Researcher: The target is a DUF2384 domain-containing protein from Pseudomonas, possibly just one domain of it. The site combines helices and loops, with hydrophobic side chains lying among charged ones.

The target sequence is MAEINGGAMKSTAHPNTTMVTLLLHDRGIEDRMDVYRAIVQGFSLRSVLAMINSSEVYKRGGVLSKIVGTSERTLARRMQEPDKPLTAEQSSRALYYAEVMEKATEVLGTRELAEEWIVKPAIGLDGEAPINLIANAVGYELVSDYLTRMDHGVYC

The starting binder, a 77-residue minibinder, is ESIVFNSYPVDIERFLEIAKLDPDESYSEAYKEKLTEVKRKLIDAGVDAGFKIEDGKLVDVKFLNPVTEEDLKKILQ

Modelled complex:
Amino acid sequence: MAEINGGAMKSTAHPNTTMVTLLLHDRGIEDRMDVYRAIVQGFSLRSVLAMINSSEVYKRGGVLSKIVGTSERTLARRMQEPDKPLTAEQSSRALYYAEVMEKATEVLGTRELAEEWIVKPAIGLDGEAPINLIANAVGYELVSDYLTRMDHGVYC
Amino acid sequence: ESIVFNSYPVDIERFLEIAKLDPDESYSEAYKEKLTEVKRKLIDAGVDAGFKIEDGKLVDVKFLNPVTEEDLKKILQ
């Protein structure tokens, strides 16, 4: 497995930066309509790489290949154009992964617990690990709804 | 099957006894570490639960699938 390394690409995230902000950080996002517009415009591969590289489990889980929807070999060629926008469909998949991790972090209390959870088979998901469901819109909804059922109120 | 912890509401006092979480120590680092360990053990067993935290204190738990008290004791020992 090749390590994702886009030249000078390194996460420049502030310690409190979320995966969603890594995708959207320079767009003046105020509401969900702005998120919609960002998806239509397309995230750069550079932004998606920054999001993935913020998480060891996403790096190891082959999340980039699932977002881009191509083989590892073809992906290596694509990485030579890190600033070229992804399609709206690819960008939506990237957002699914970012949103699930952030919601899991909020529900479980820490990023570390969220990362442990997302790779573990869950009885309530028919034995599927959540990370395996997210690249499909139905799977994303199943995982998101599952997290909503786990959510028990305010984490402070 | 004996006492079953499933869906809401849960007997929180009984859960806290099994998990050995003392609410009076909720400000301590030892309590925070123990709470994280409890969550991790449940995750490792594939048992998903929502935890309600108020002022750093676990005040309620909601299980998404049934778990017996016997199994919970094994998971958390």

Modeller: All the structures and binding outcomes here are computed, not measured. Each candidate is built on and compared with the reference, the best design so far. Changes are always in the binder, and residues numbered above 100 are the target's.

Researcher: Lys39, in the binder's second helix, hydrogen-bonds to the Leu108 backbone and rests on Leu113. Phe51, in its first strand, grazes Met150 and His152. Tell me if Lys39Ile+Phe51Ile compromises binding.

Modeller: Yes, predicted binding is badly compromised, and no reliable pose emerges. Isoleucine cannot supply lysine's side-chain hydrogen bond, though losing the phenylalanine may also matter.

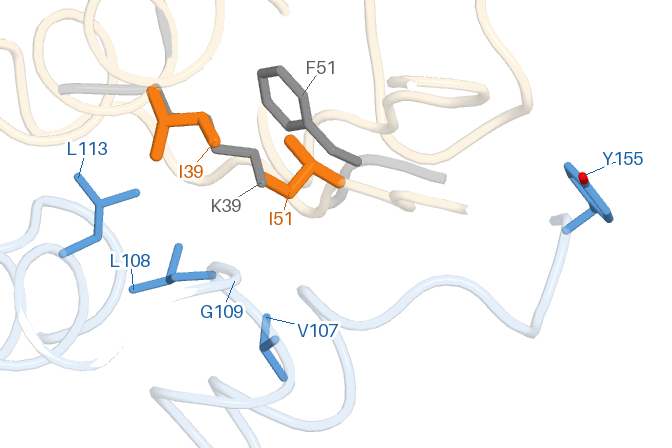
Lys39Ile+Phe51Ile near Leu108, Leu113 and Tyr155, with old side chains gray, new ones orange and target residues blue. Dashes in these pictures mark polar contacts in a single prediction; the text counts only contacts that most of the models share.

Researcher: In a binder loop, Leu64 lies against Tyr146, Arg149 and Met150, and Asn65 against Ile123. Following Leu64Arg+Asn65Ser, how does the binder compare with the reference?

Modeller: It is predicted to bind far worse, with no dependable placement. Arginine would put positive charge beside Arg149, and serine may be too short to reach Ile123.

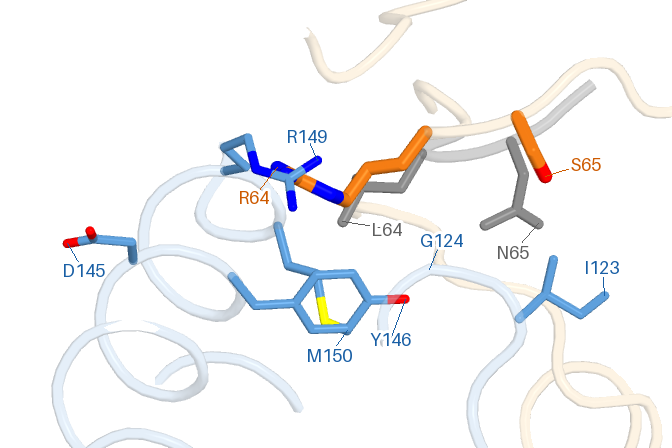
Leu64Arg+Asn65Ser laid onto the earlier pose, near Ile123, Tyr146, Arg149 and Met150.

Researcher: Ile43, in the second helix, contacts Leu113, Glu116 and Trp117, while Lys52, in the first strand, meets His152. Should Ile43Leu+Lys52Glu bind worse?

Modeller: Yes, much worse in the prediction, and its position is uncertain. Leucine keeps the hydrophobicity but branches differently, so either shape at 43 or charge reversal at 52 could be responsible.

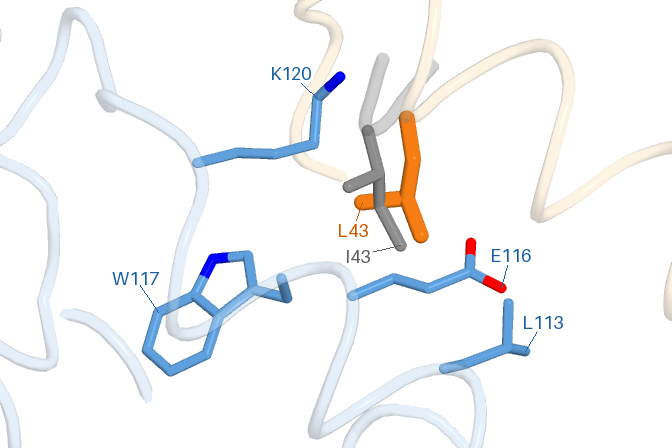
Ile43Leu beside Leu113, Glu116, Trp117 and Lys120.

Researcher: Gly46, in a loop, brushes Pro121 and Ile123. Tell me if Gly46Met+Phe51Thr, which also removes the ring near Met150, compromises binding.

Modeller: Yes, modelled binding falls sharply, leaving no trustworthy complex. Both old residues make only light contact, so perhaps they support the binder's own shape.

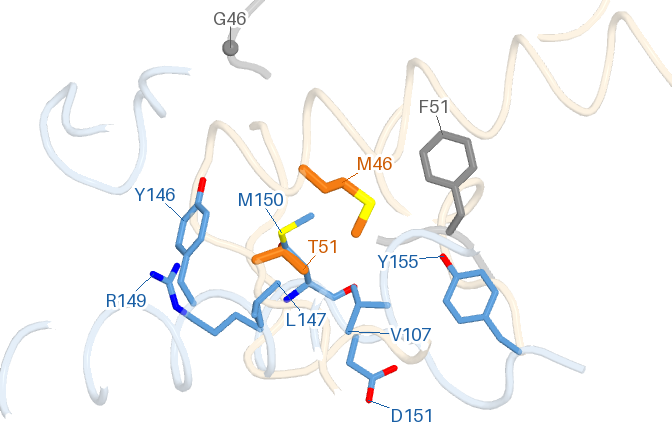
Gly46Met+Phe51Thr overlaid on the earlier pose, with Tyr146, Met150 and Tyr155.

Researcher: Asp60, in the second strand, touches His152. How does Ile43Phe+Asp60Ala compare, with a ring replacing the isoleucine against Leu113 and Trp117?

Modeller: It is expected to bind far worse, and its docking is unresolved. The ring may fit poorly there, but alanine also gives up the side chain that meets His152.

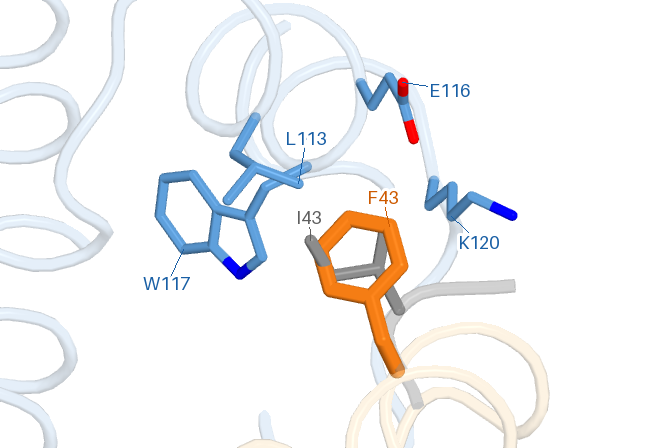
Ile43Phe beside Leu113, Glu116 and Trp117.

Researcher: Arg40, in the second helix, leans on Leu113 and forms a salt bridge with Glu116. Should Arg40Asn+Leu64Trp, which also replaces the leucine on Tyr146, bind worse?

Modeller: Yes, far worse as computed, without a credible pose. Neutral asparagine cannot keep the salt bridge, and tryptophan may not fit leucine's space.

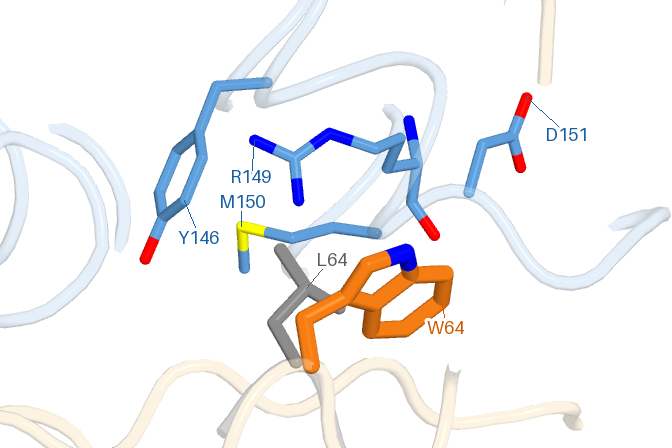
Leu64Trp superposed on the earlier pose, by Tyr146, Arg149 and Met150.

Researcher: Both Phe51 and Leu64 touch Met150, the former only lightly. Tell me if Phe51Asp+Leu64Tyr compromises binding.

Modeller: Yes, the predicted loss is large, and no clear arrangement appears. A charge in place of Phe51 could unsettle the strand, while tyrosine alters the hydrophobic fit at 64.

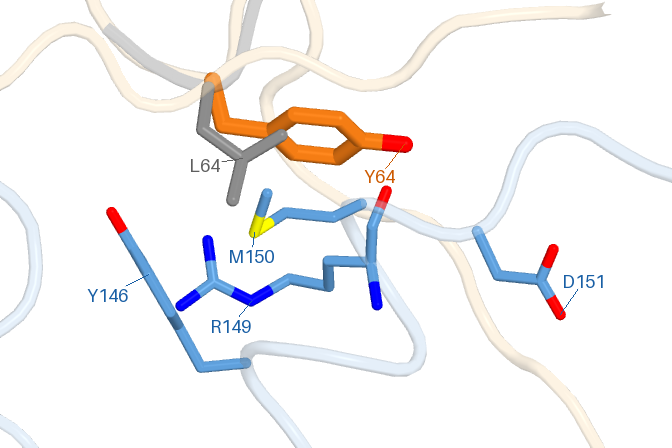
Leu64Tyr placed on the earlier pose, by Tyr146, Arg149 and Met150.

Researcher: Lys62, in the second strand, hydrogen-bonds to the Arg149 backbone and contacts His152, close to Leu64's patch. How does Lys62Glu+Leu64Asp compare?

Modeller: Predicted binding is much weaker, with the pose in doubt. Acids might seem to suit Arg149, but these remove a hydrogen-bond donor and a hydrophobic contact together.

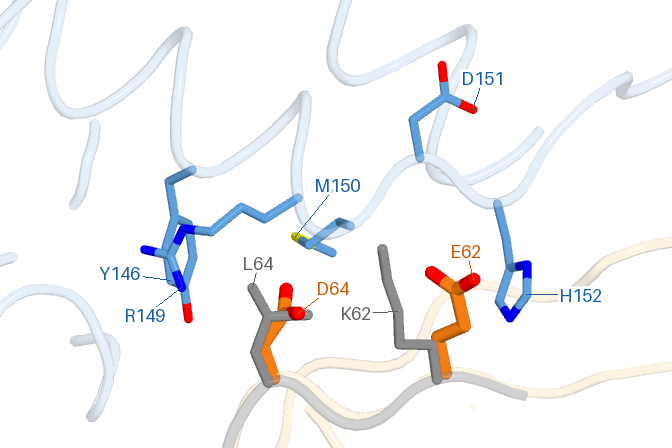
Leu64Asp+Lys62Glu laid over the earlier pose, near Tyr146, Arg149 and His152.

Researcher: Should Arg40Phe+Leu64Met bind worse? It replaces the arginine paired with Glu116 and the leucine against Tyr146 and Met150.

Modeller: Yes, it is modelled as far worse and finds no convincing position. Methionine is a mild substitution, which makes the missing salt bridge a suspect, though the pair cannot be separated.

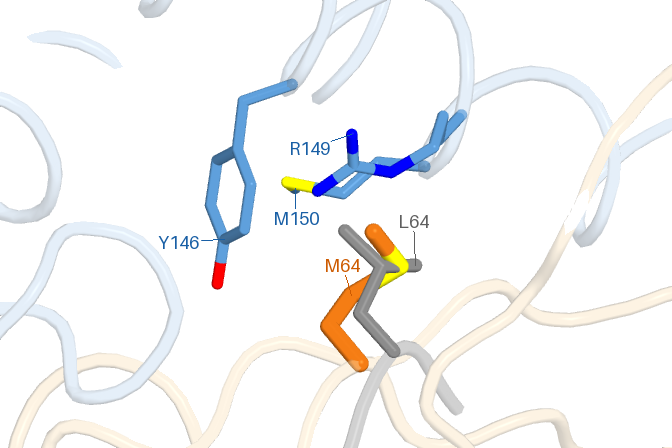
Leu64Met next to Tyr146, Arg149 and Met150.

Researcher: Thr36, in the second helix, sits on Leu113, and Asn65 sits on Ile123. Tell me if Thr36Ile+Asn65His compromises binding.

Modeller: It doesn't; predicted binding strengthens, and this candidate becomes the reference. Both positions keep their partners. Isoleucine and the histidine ring plausibly cover those hydrophobic residues better, though neither can take sole credit.

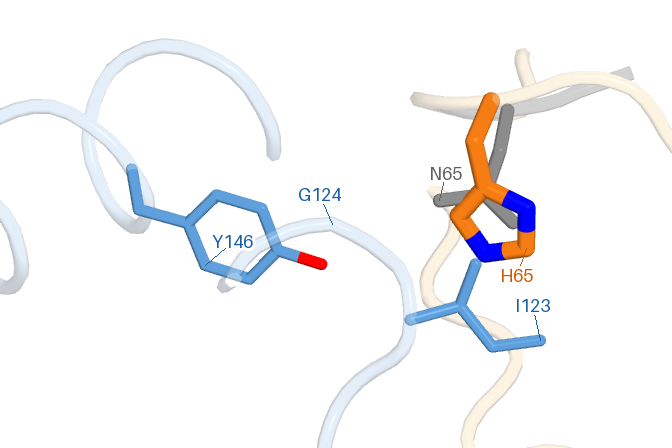
Asn65His near Ile123, Gly124 and Tyr146.

Researcher: In this reference, Ile43 also reaches Leu108 and Lys120, and Lys62 only skims Gly153. How does Ile43Phe+Lys62Arg compare?

Modeller: It is predicted to bind far worse. Arg62 meets Gly153 and Val154, and Phe43 keeps Leu113, Glu116 and Trp117, with a backbone hydrogen bond to Lys120. But Ile36 and Lys39 leave Leu113, and Lys39 loses its bond to Leu108. The ring may be prying that end of the helix away.

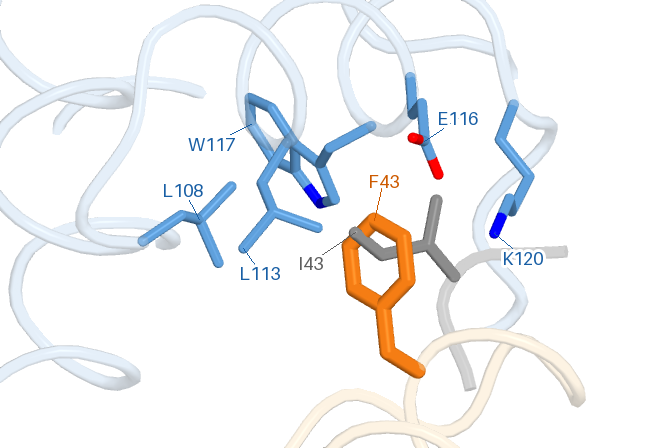
Ile43Phe among Leu108, Leu113, Trp117 and Lys120.

Researcher: Should Ile43Trp+Leu64Val bind worse, given that it alters the contacts with both Trp117 and Tyr146?

Modeller: Yes, far worse by prediction, and no pose can be trusted. Tryptophan may crowd one patch while valine underfills the other.

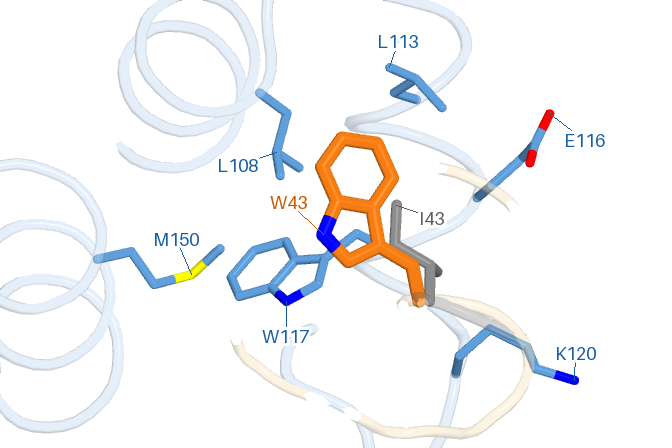
Ile43Trp set onto the earlier pose, among Leu113, Trp117 and Met150.

Researcher: Phe5, in a loop, has no lasting target contact, while Leu64 still covers Tyr146, Arg149 and Met150. Tell me if Phe5Leu+Leu64Tyr compromises binding.

Modeller: Yes, severely, in the prediction. Leu5 stays unengaged and Tyr64 keeps only Arg149. The binder shifts, with Lys39 and Ile43 moving to Met150 and Asp44 gaining a backbone hydrogen bond to Lys120, while Ile36 and Lys39 lose their former partners. Tyrosine probably cannot sit as leucine does.

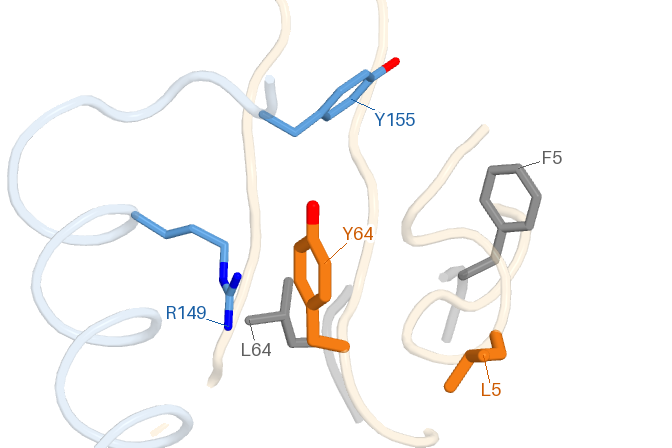
Leu64Tyr+Phe5Leu near Arg149 and Tyr155, with the old binder laid onto the new pose.

Researcher: How does Phe5Ser+Lys62Leu compare? It replaces that unengaged phenylalanine and the lysine at the edge of Gly153.

Modeller: It is expected to bind better and becomes the reference. Leu62 settles against Gly153 and Tyr155, and Arg40 regains Leu113. Leucine likely suits the tyrosine's ring, although Ser5, which makes no steady contact, could help indirectly.

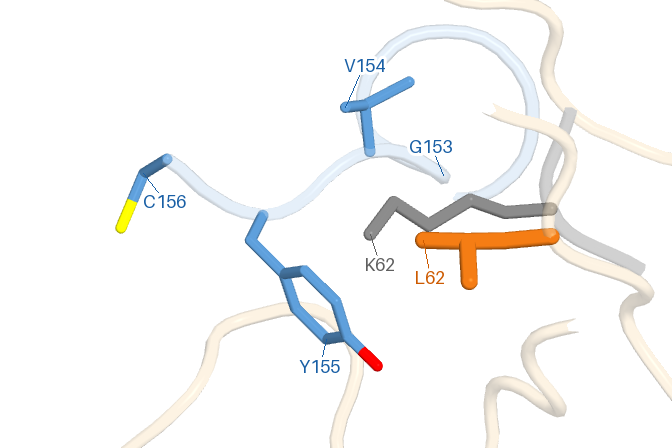
Lys62Leu beside Gly153, Val154 and Tyr155.

Researcher: In the same loop as Ser5, Asn6 just reaches Arg149, and Ser7 has no steady partner. Should Asn6Ile+Ser7Gly bind worse?

Modeller: Yes, it is predicted to be worse. Neither new residue holds onto the target, and Arg40 slips off Leu113. Glycine may loosen the loop, but the contacts leave the cause unclear.

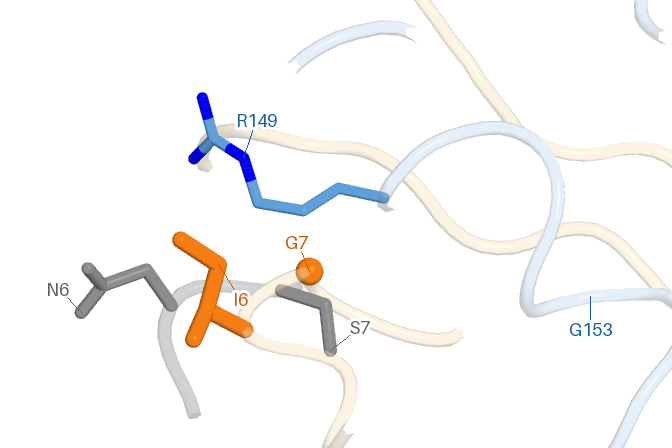
Asn6Ile+Ser7Gly near Arg149 and Gly153.

Researcher: Val47, in a loop, grazes Ile123. Asp48, in the first strand, hydrogen-bonds to Trp117 and Tyr146 and touches Met150. Tell me if Val47Trp+Asp48Phe compromises binding.

Modeller: Yes, computed binding drops steeply. Trp47 lies on Ile123, and Phe48 on Trp117, Tyr146 and Met150, but both hydrogen bonds are gone. The target's indole NH and phenolic hydroxyl probably need a polar partner, which added hydrophobic bulk cannot provide.

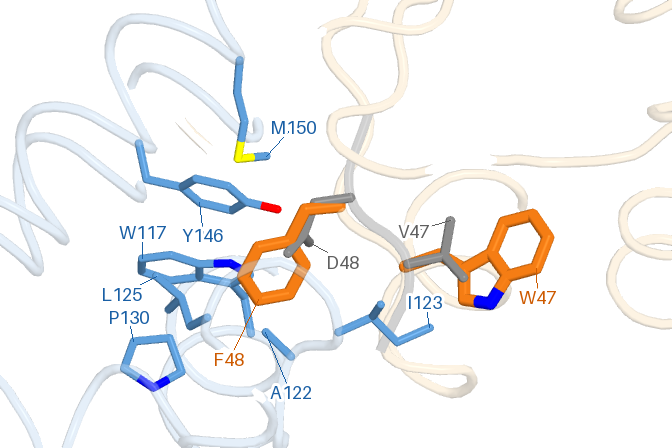
Asp48Phe+Val47Trp among Trp117, Ile123, Tyr146 and Met150.

Researcher: Asp44, in the second helix, forms a salt bridge with Lys120 but lies near the like-charged Glu116. Gly46 shares a backbone hydrogen bond with Ile123. How does Asp44Ala+Gly46Gln compare?

Modeller: It is predicted to bind comparably, so the reference stays. Ala44 hardly reaches Lys120, and Gln46 rests on Pro121 without that backbone bond. The pose shifts, and Ile43 trades Lys120 for Leu108. Relief of repulsion may offset the lost bonds.

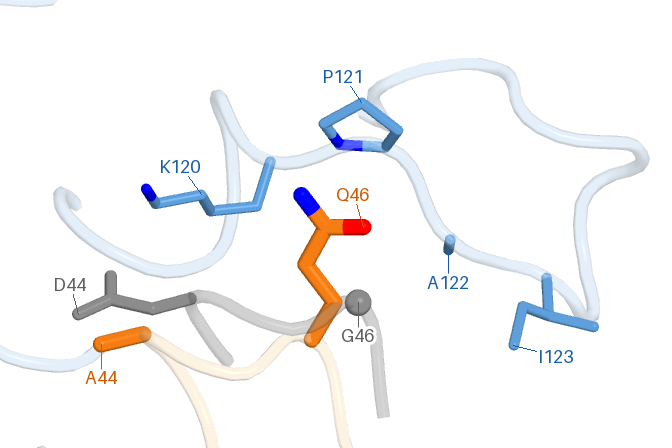
Gly46Gln+Asp44Ala beside Lys120, Pro121 and Ile123.

Researcher: Leu62 contacts Gly153 and Tyr155, and Leu64 retains Tyr146, Arg149 and Met150. Should Leu62Met+Leu64Tyr bind worse?

Modeller: Yes, worse in the model. Met62 moves to His152, and Tyr64 holds only Arg149, hydrogen-bonding to its backbone. In the shifted pose, Asp48 gains a salt bridge with Arg149 but loses Met150 and its bond to Trp117, and Ile43 swaps Leu113 for Leu108. The new bonds apparently don't repay the disturbed fit.

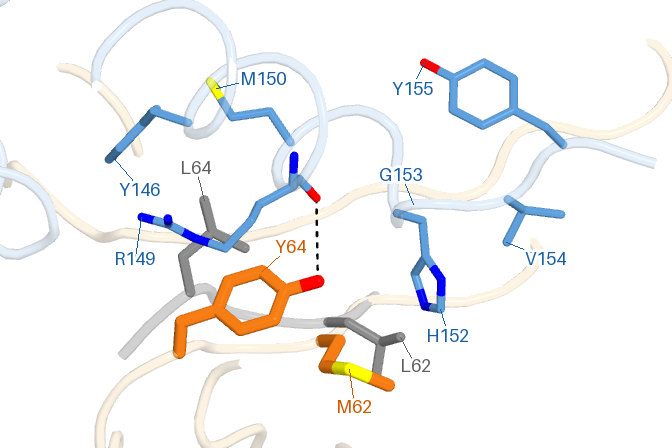
Leu64Tyr+Leu62Met near Tyr146, Arg149, His152 and Tyr155.

Researcher: Val4, in a loop, has no persistent target contact, and Asp44 still sits near Glu116 and Lys120. Tell me if Val4Ser+Asp44Ala compromises binding.

Modeller: It doesn't; it is predicted to strengthen it, making this the reference. Ser4 stays unengaged, and Ala44 only brushes Lys120. Removing an acid near Glu116 may be worth the salt bridge, with Gly46 possibly masking less of that gain than Gln46 did. The serine could also contribute.

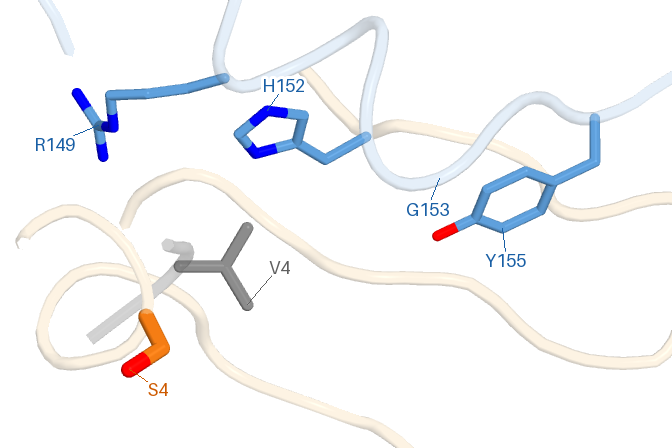
Val4Ser with Arg149, His152 and Tyr155.

Researcher: Which design comes out best overall?

Modeller: That one, carrying Val4Ser+Phe5Ser+Thr36Ile+Asp44Ala+Lys62Leu+Asn65His. It is predicted to bind far better than the start, and its modelled interface is confident.

Its sequence is ESISSNSYPVDIERFLEIAKLDPDESYSEAYKEKLIEVKRKLIAAGVDAGFKIEDGKLVDVLFLHPVTEEDLKKILQ

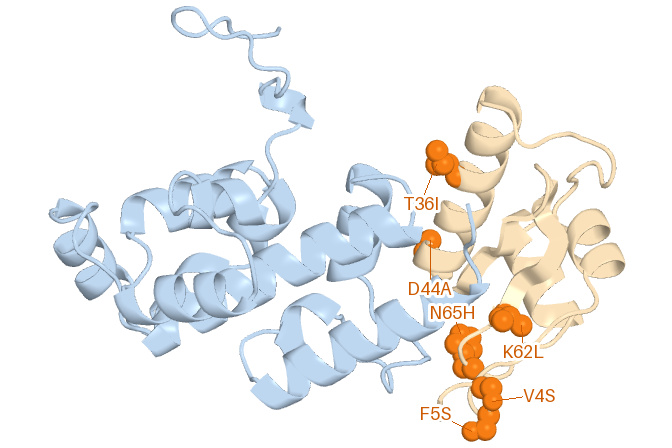
The final complex, with the target pale blue, the binder pale orange and side chains that differ from the start as orange spheres.

Researcher: What does this target want from a binder?

Modeller: The predictions favor a helix laid across Leu113, with Ile36 also touching Thr110, Lys39 bonding to the Leu108 backbone, Arg40 pairing with Glu116, and Ile43 fitting against Trp117. They favor a small hydrogen-bond acceptor at 48 for Trp117 and Tyr146, and leucine at 64 against Tyr146, Arg149 and Met150. Gly46 and His65 hold Ile123, through backbone and ring respectively.

The predicted gains come with leucine at 62, although its contacts don't persist in the final model, with alanine at 44, and with serines at 4 and 5. Since all changes come in pairs, individual roles remain inferences. Still, the predictions argue against replacing Ile43, Leu64 or Phe51, especially with bulky rings at 43 or 64, and against trading the polar bonds at 39, 40 and 48 for hydrophobic bulk.